# Nanobody design review: a Rubinisphaera ferredoxin

The target is a ferredoxin from Rubinisphaera, possibly one domain of it: MNRYTRLIAASQHCAITCEGSLLHAVSLGDAETTRRLRECVDVCLLCSKALARQSPFSLEIGCMCARVCDWCAERCALFSNSHLHVCTSACRDCVREWQELANSREEITL

The starting binder is a nanobody (VHH): QVQLQESGGGLVQAGGSLRLSCAVSGSIFSFPRMGWYRQAPGKQREFVASIDFLGYTKYRDSVKGRFTISRDNAKNTVYLQMNSLKPEDTAVYYCNARGFRRGGGLEIYDYWGQGTQVTVSS

Modelled complex:
Amino acid sequence: MNRYTRLIAASQHCAITCEGSLLHAVSLGDAETTRRLRECVDVCLLCSKALARQSPFSLEIGCMCARVCDWCAERCALFSNSHLHVCTSACRDCVREWQELANSREEITL
Amino acid sequence: QVQLQESGGGLVQAGGSLRLSCAVSGSIFSFPRMGWYRQAPGKQREFVASIDFLGYTKYRDSVKGRFTISRDNAKNTVYLQMNSLKPEDTAVYYCNARGFRRGGGLEIYDYWGQGTQVTVSS
Repeated sequence: MNRYTRLIAASQHCAITCEGSLLHAVSLGDAETTRRLRECVDVCLLCSKALARQSPFSLEIGCMCARVCDWCAERCALFSNSHLHVCTSACRDCVREWQELANSREEITL
Repeated sequence: QVQLQESGGGLVQAGGSLRLSCAVSGSIFSFPRMGWYRQAPGKQREFVASIDFLGYTKYRDSVKGRFTISRDNAKNTVYLQMNSLKPEDTAVYYCNARGFRRGGGLEIYDYWGQGTQVTVSS
């Protein structure tokens, strides 16, 4: 699977799992979790669309997406709810994909 | 145009310390990875340290524990604190910023500074 396909898939999976977790966050009565999930859904959807069209801003959007995913996972991981743990995992996978891209082993040539 | 300007190099005795700085101009965006490379006379440029957009760091084994990379996003600047310097650390140190180039997908693109000389005398 090439890099674009992996990044799009991770972003879409994260968006879907965070969207599916919104009702669970509401049921817990935790507004901060609900807010972070909502932000994460929005940025992940934007990121997947930007990657699909090879936007000149894919890097900036992707880094922002990874930062929001990290921030969202930090909160969701505090709960013992299985739905929040699924979205935590998806968010962490998204972060990992962008970090792997940033730290790729491609030789830097002058 | 993106420009990287190194500063803080110089002559220091073995065991001493220096702090290198690299200021980025010409971009309002953060880069996913910034770092430092060095090149001694007659040798190939080699990796020293890097820091990614989440603050995760990597180091060449020979500098681990002596060098510390850090990033100040508000100043768009990356630093390399070099402690316990040895004569073998003598080199021109280059700042690097990794980004993507528009117009064909996610092509990795590296920007380089002009370098700053670090000389460690015995």

Numbering runs sequentially along each chain. The site is mostly helical, combining nonpolar target residues such as Leu59, Cys63, Trp98 and Ala102 with polar Glu60, Arg67 and Gln99. Initially, the binder's CDR1 lies against Leu59 and Glu60, CDR2 against Arg67 and Gln99, and CDR3 reaches Tyr4 and Leu51.

All structures and outcomes here are computed, not measured. Each step changes binder residues in the incumbent, the best design so far.

## 1. Pro32→Leu and Phe100→Pro

With Pro32→Leu in CDR1 and Phe100→Pro in CDR3, the predicted binding verdict is favorable. Position 32 gives up target Leu59, Cys63 and Ala102, while position 100 keeps Leu59 and trades Leu101 for Glu60. The pose shifts: binder Ser30 hydrogen-bonds to the target's Arg67 through backbone, Tyr56 bonds to Asp70, and Phe31 replaces Phe29 against Glu60. Proline may stiffen CDR3 usefully, but neither change is isolated. This design becomes the incumbent.

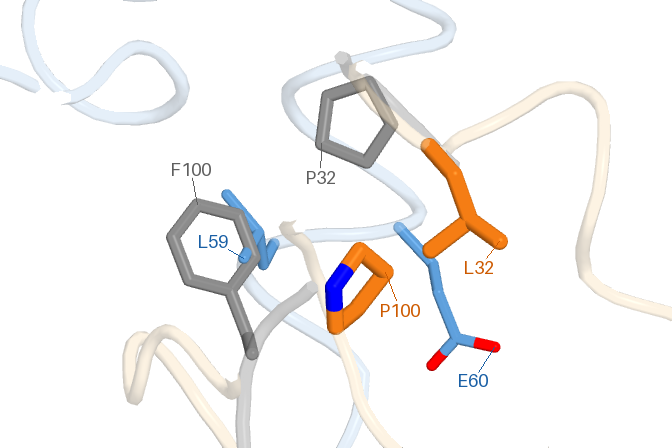
Phe100→Pro and Pro32→Leu near target Leu59 and Glu60, with the old binder laid onto the new pose, old side chains gray, new ones orange and target residues blue. Each close-up shows one of several predicted models, with close polar atoms joined by dashes; the text counts only contacts that most of the models share.

## 2. Tyr56→Arg and Arg98→Leu

Tyr56→Arg in CDR2 with Arg98→Leu in CDR3 does essentially nothing to predicted binding. Position 56 loses its hydrogen bond to target Asp70 and only grazes Gln99. Position 98 moves from target Ser104 to Arg105. Neither original contact looks essential, and the incumbent stays.

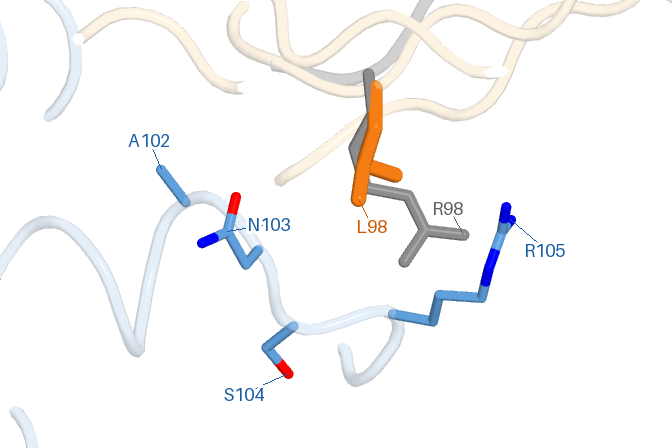
Arg98→Leu beside target Ala102, Asn103, Ser104 and Arg105.

## 3. Arg33→Ser and Leu54→Val

With Arg33→Ser in CDR1 and Leu54→Val in CDR2, the modelled grip is about the same. Serine cannot keep the salt bridge to target Glu106. Valine rests on target Asp70 and Val95 instead of Arg67 and Gln99, and binder Phe53 picks up target Trp98. This repacking may offset the lost bridge, or the bridge may matter little.

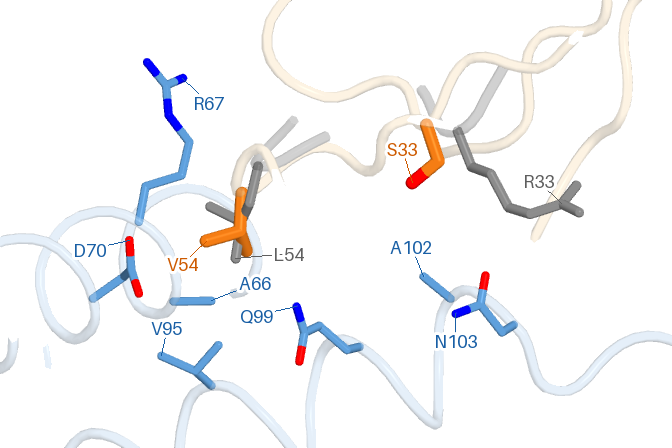
Leu54→Val and Arg33→Ser with target Arg67, Asp70, Val95, Gln99 and Ala102.

## 4. Arg33→Lys and Glu107→Met

After Arg33→Lys and CDR3's Glu107→Met, the binder is expected to hold about as tightly as the incumbent. Lysine keeps the positive charge but exchanges the salt bridge to target Glu106 for a hydrogen bond to Asn103. Binder residue 107 only brushes target Leu59 in either form, which may explain why its charge is dispensable.

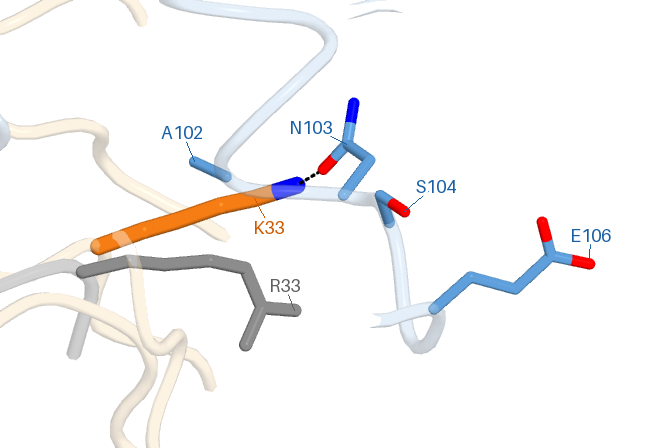
Arg33→Lys near target Asn103 and Glu106.

## 5. Leu54→Glu and Gly104→Leu

For Leu54→Glu with CDR3's Gly104→Leu, the computed verdict is strongly unfavorable, and no reliable pose emerges. In the incumbent, Leu54 packs against target Arg67 and Gln99, and Gly104 makes a backbone hydrogen bond with Pro56. Glutamate brings negative charge near target Asp70, while leucine restricts a backbone that glycine leaves flexible. Either could be responsible.

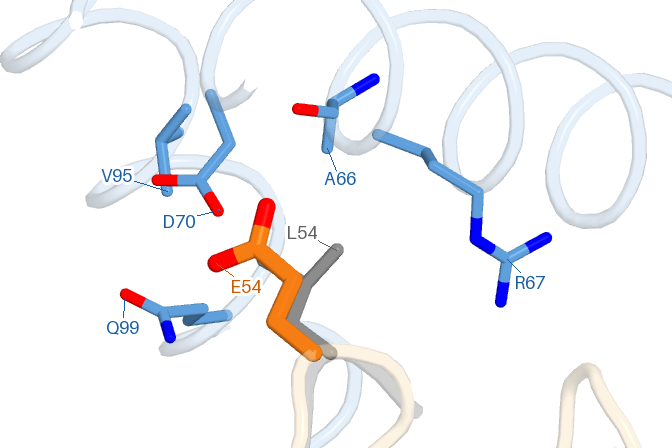
Leu54→Glu laid onto the earlier design's pose, near target Arg67, Asp70 and Gln99.

## 6. Leu54→Phe and Gly103→Leu

Leu54→Phe with CDR3's Gly103→Leu sharply reduces predicted binding, leaving the pose uncertain. An aromatic ring may be too bulky for leucine's place against target Arg67 and Gln99. Gly103 only skims target Pro56, Phe57 and Glu60, but its flexibility could matter to the loop.

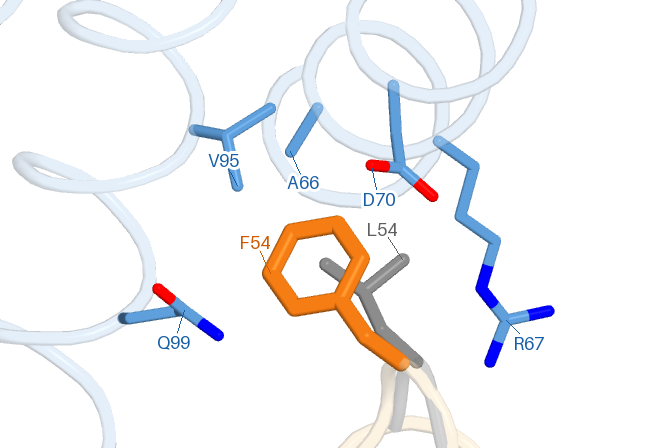
Leu54→Phe among target Ala66, Arg67, Asp70, Val95 and Gln99.

## 7. Leu54→Gly and Arg98→Gly

With Leu54→Gly and Arg98→Gly, the predicted grip is far worse and the binder has no dependable placement. The changes remove side chains that lie against target Arg67 and Gln99, and against Ser104, respectively. Valine at 54 and leucine at 98 are tolerated in other pairs, so lost bulk or looser loops seem likelier causes than lost charge.

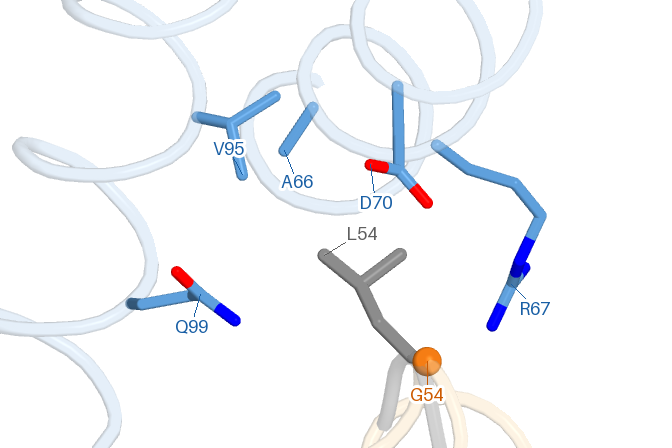
Leu54→Gly laid onto the earlier design's pose, near target Arg67, Val95 and Gln99.

## 8. Ser50→Asn and Asp52→Glu

After Ser50→Asn and Asp52→Glu, both in CDR2, the modelled hold is looser than the incumbent's. Position 50 loses a faint contact with target Glu106, and Glu52 retains the hydrogen bond to Gln99. The larger side chains may crowd the loop, but the contacts do not explain the decline.

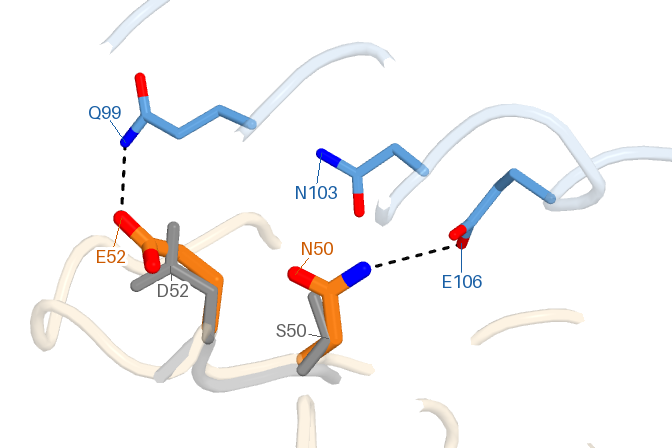
Asp52→Glu and Ser50→Asn with target Gln99, Asn103 and Glu106.

## 9. Phe31→Leu and Arg102→His

The predicted verdict on Phe31→Leu in CDR1 and Arg102→His in CDR3 is neutral. The smaller leucine keeps target Glu60 but lets go of Cys63. Where arginine scarcely meets Glu60, histidine hydrogen-bonds to it and packs against target Phe57. Binder Tyr37 also bonds to the backbone of target Glu106, yet the additions bring no net benefit.

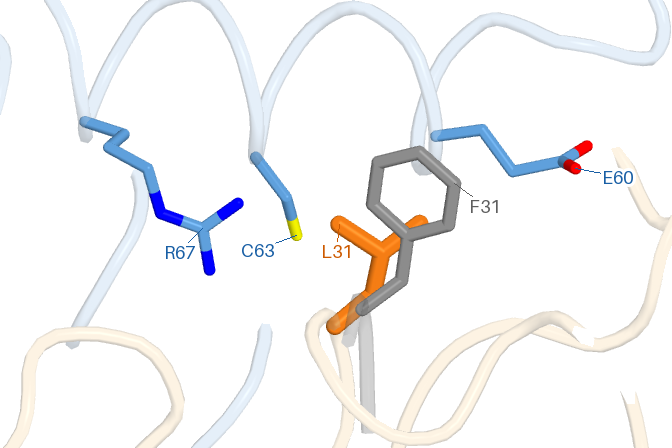
Phe31→Leu beside target Glu60, Cys63 and Arg67.

## 10. Phe53→Tyr and Gly105→Thr

Phe53→Tyr in CDR2 with Gly105→Thr in CDR3 greatly weakens computed binding, and no trustworthy pose remains. Phe53 sits on target Cys63, Ala66 and Ala102, a nonpolar patch that may not accommodate a hydroxyl. Gly105 makes backbone hydrogen bonds with target Pro56 and Leu59, a close approach that branched threonine could obstruct. The two effects cannot be separated.

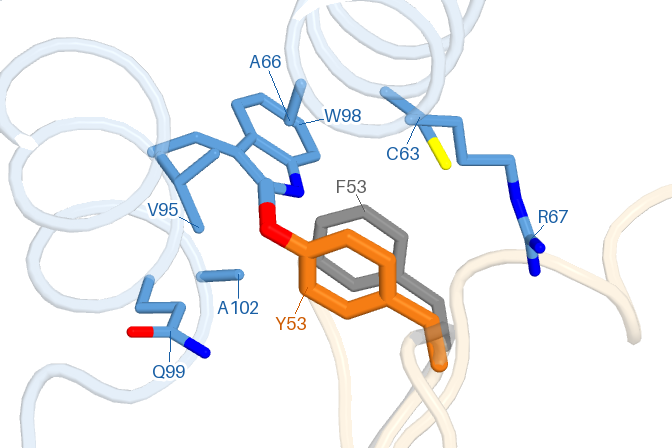
Phe53→Tyr among target Cys63, Ala66, Arg67, Trp98 and Ala102.

## 11. Phe31→Asn and Arg33→Leu

With Phe31→Asn and Arg33→Leu, the expected grip is about unchanged. Asn31 keeps target Cys63, drops Glu60 and hydrogen-bonds to Arg67, while binder Phe53 loses its backbone bond to that arginine. Leu33 packs on target Asn103 in place of the Glu106 salt bridge, and binder Asp110 pairs with target Arg105. The polar exchanges appear to balance.

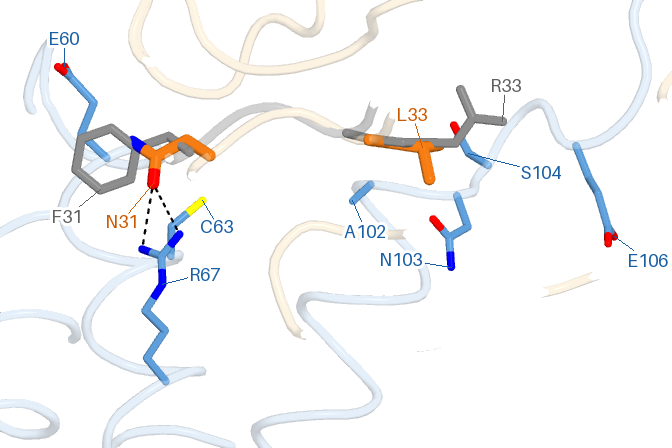
Phe31→Asn and Arg33→Leu with target Glu60, Cys63, Arg67, Asn103 and Glu106.

## 12. Ser30→Ile and Pro100→Phe

After Ser30→Ile in CDR1 and Pro100→Phe, the binder is predicted to hold more loosely. Ile30 loses the backbone hydrogen bond to target Arg67, perhaps because its branched side chain displaces the loop. The restored Phe100 touches target Leu59 and Glu60 just as proline does. The lost bond is the visible difference, though losing proline's rigidity could also contribute.

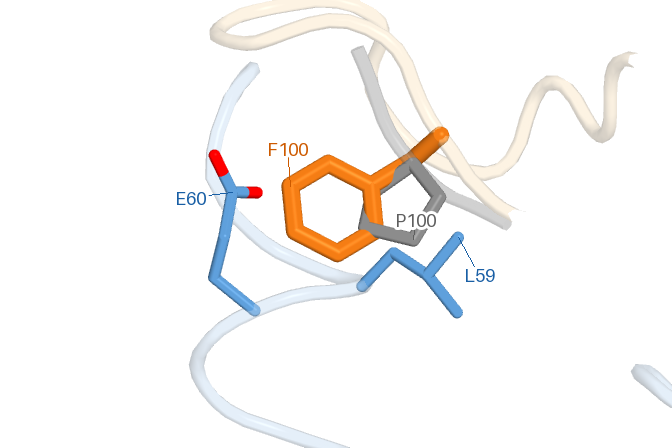
Pro100→Phe against target Leu59 and Glu60.

## 13. Asp52→Thr and Arg98→Leu

For Asp52→Thr with Arg98→Leu, the modelled verdict is neutral. Threonine preserves the hydrogen bond to target Gln99 and also packs against it, suggesting that position 52 needs no charge. Leu98 again moves from target Ser104 to Arg105. Added contacts, including a salt bridge from binder Asp110 to Arg105, do not unseat the incumbent.

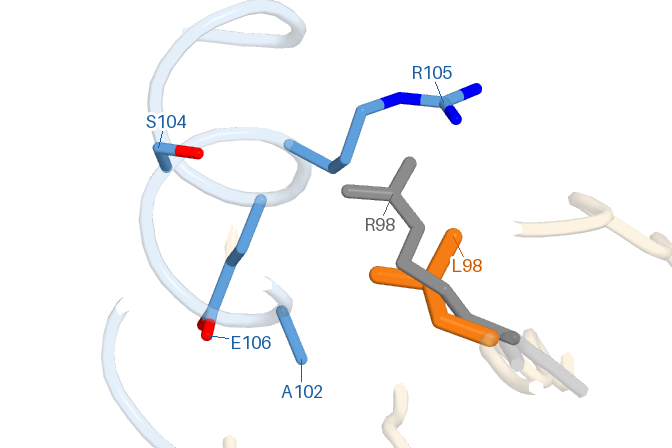
Arg98→Leu near target Ser104, Arg105 and Glu106.

## 14. Arg33→Met and Leu106→Phe

Arg33→Met with CDR3's Leu106→Phe leaves predicted binding essentially level. Methionine swaps the salt bridge to target Glu106 for packing on Asn103. Phe106 keeps target Tyr4, Leu7, Leu51 and Trp98, and trades Ser58 and Leu59 for the target's Leu101 and Ile108. This hydrophobic pocket seems to accept a ring without evident reward.

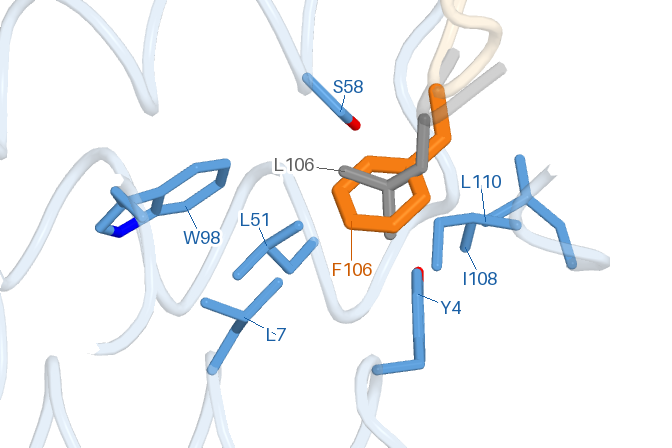
Leu106→Phe among target Tyr4, Leu7, Leu51, Trp98 and Ile108.

## 15. Ile28→Ala and Leu54→Phe

With CDR1's Ile28→Ala and Leu54→Phe, the computed grip is much worse and the pose unresolved. Ile28 has only a glancing contact with target Glu60, whereas Leu54 packs on Arg67 and Gln99. Phe54 now accompanies a large loss with two different partners, which points toward the ring, although Ile28 might also support its own loop.

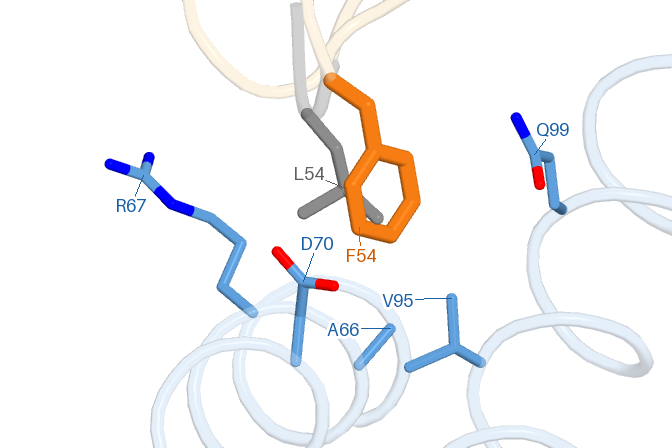
Leu54→Phe near target Arg67, Asp70, Val95 and Gln99.

## 16. Arg101→His and Ile108→Val

After Arg101→His and Ile108→Val, both in CDR3, the binder is predicted to hold far more tightly than the incumbent. Position 101 only grazes target Glu60 before and after. The shorter Val108 packs on target Leu101 instead of Leu59; binder Leu106 also leaves Leu59, and Leu54 gains target Asp70. CDR3 may seat better with less bulk, but these modest shifts do not account for so large a gain or single out either change. Both carry forward in the new incumbent.

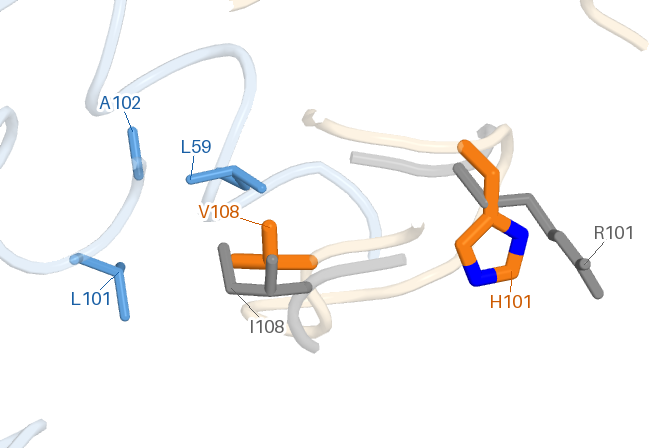
Ile108→Val and Arg101→His with target Leu59, Leu101 and Ala102.

## 17. Ser30→Thr and Gly99→Asn

For Ser30→Thr with CDR3's Gly99→Asn, the predicted verdict is strongly unfavorable. Neither new residue makes a stable contact, so Ser30's backbone bond to target Arg67 and Gly99's light touch on Leu59 disappear. Binder Phe31 leaves target Glu60 and Cys63, while Leu32 settles on Leu59 and Ala102. As in step 12, a branched residue at 30 may displace CDR1, though Asn99 could also be responsible.

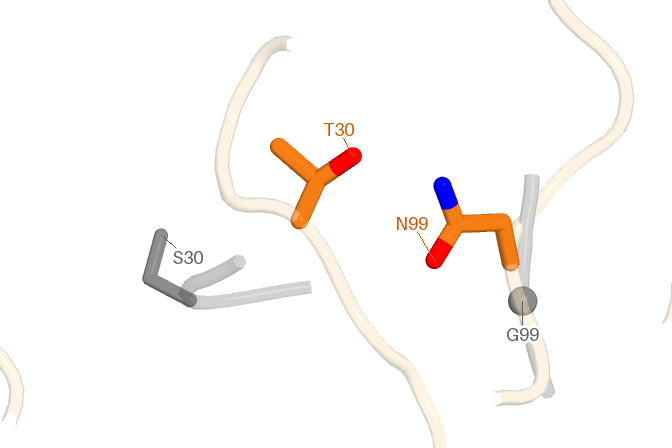
Ser30→Thr and Gly99→Asn, with the old binder laid onto the new pose and no target residue close enough to draw.

## The resulting design

The best design comes from step 16 and carries Pro32→Leu, Phe100→Pro, Arg101→His and Ile108→Val. Its predicted binding is far better than the start's, with moderate confidence in the interface.

Its sequence is: QVQLQESGGGLVQAGGSLRLSCAVSGSIFSFLRMGWYRQAPGKQREFVASIDFLGYTKYRDSVKGRFTISRDNAKNTVYLQMNSLKPEDTAVYYCNARGPHRGGGLEVYDYWGQGTQVTVSS

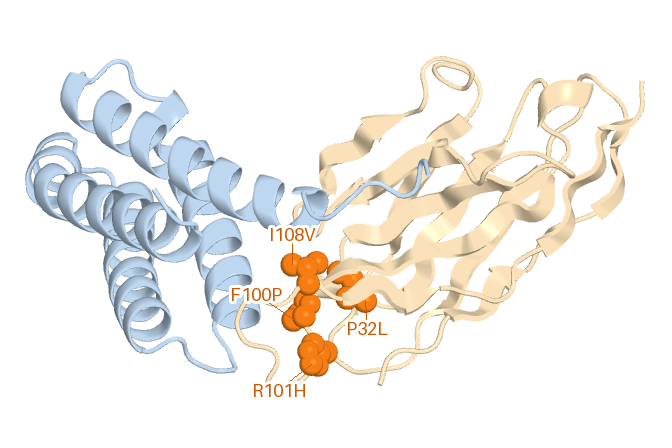
The whole final complex, with the target pale blue, the binder pale orange and side chains that differ from the start as orange spheres.

## What this target wants

The predictions favor two hydrophobic anchors: binder Phe53 on target Cys63, Ala66, Trp98 and Ala102, and leucine or phenylalanine at binder position 106 against target Tyr4, Leu7, Leu51 and Trp98. Beside Phe53, they favor a medium aliphatic residue at 54, leucine or valine, and a short hydrogen-bonding residue at 52, aspartate or threonine, facing target Gln99.

Backbone contacts also appear to carry the interface. The models favor keeping binder Ser30 at target Arg67, Gly104 at Pro56, and Gly105 at Pro56 and Leu59. They also favor the pairs Leu32 with Pro100 and His101 with Val108. Binder positions 31 and 33 tolerate varied chemistry, and the salt bridge from 33 looks optional.

The predictions argue against branching at binder position 30, tyrosine at 53, phenylalanine, glutamate or glycine at 54, Asn50 with Glu52, and replacing the CDR3 glycines. Every change comes paired with another, so these preferences remain inferences about each position.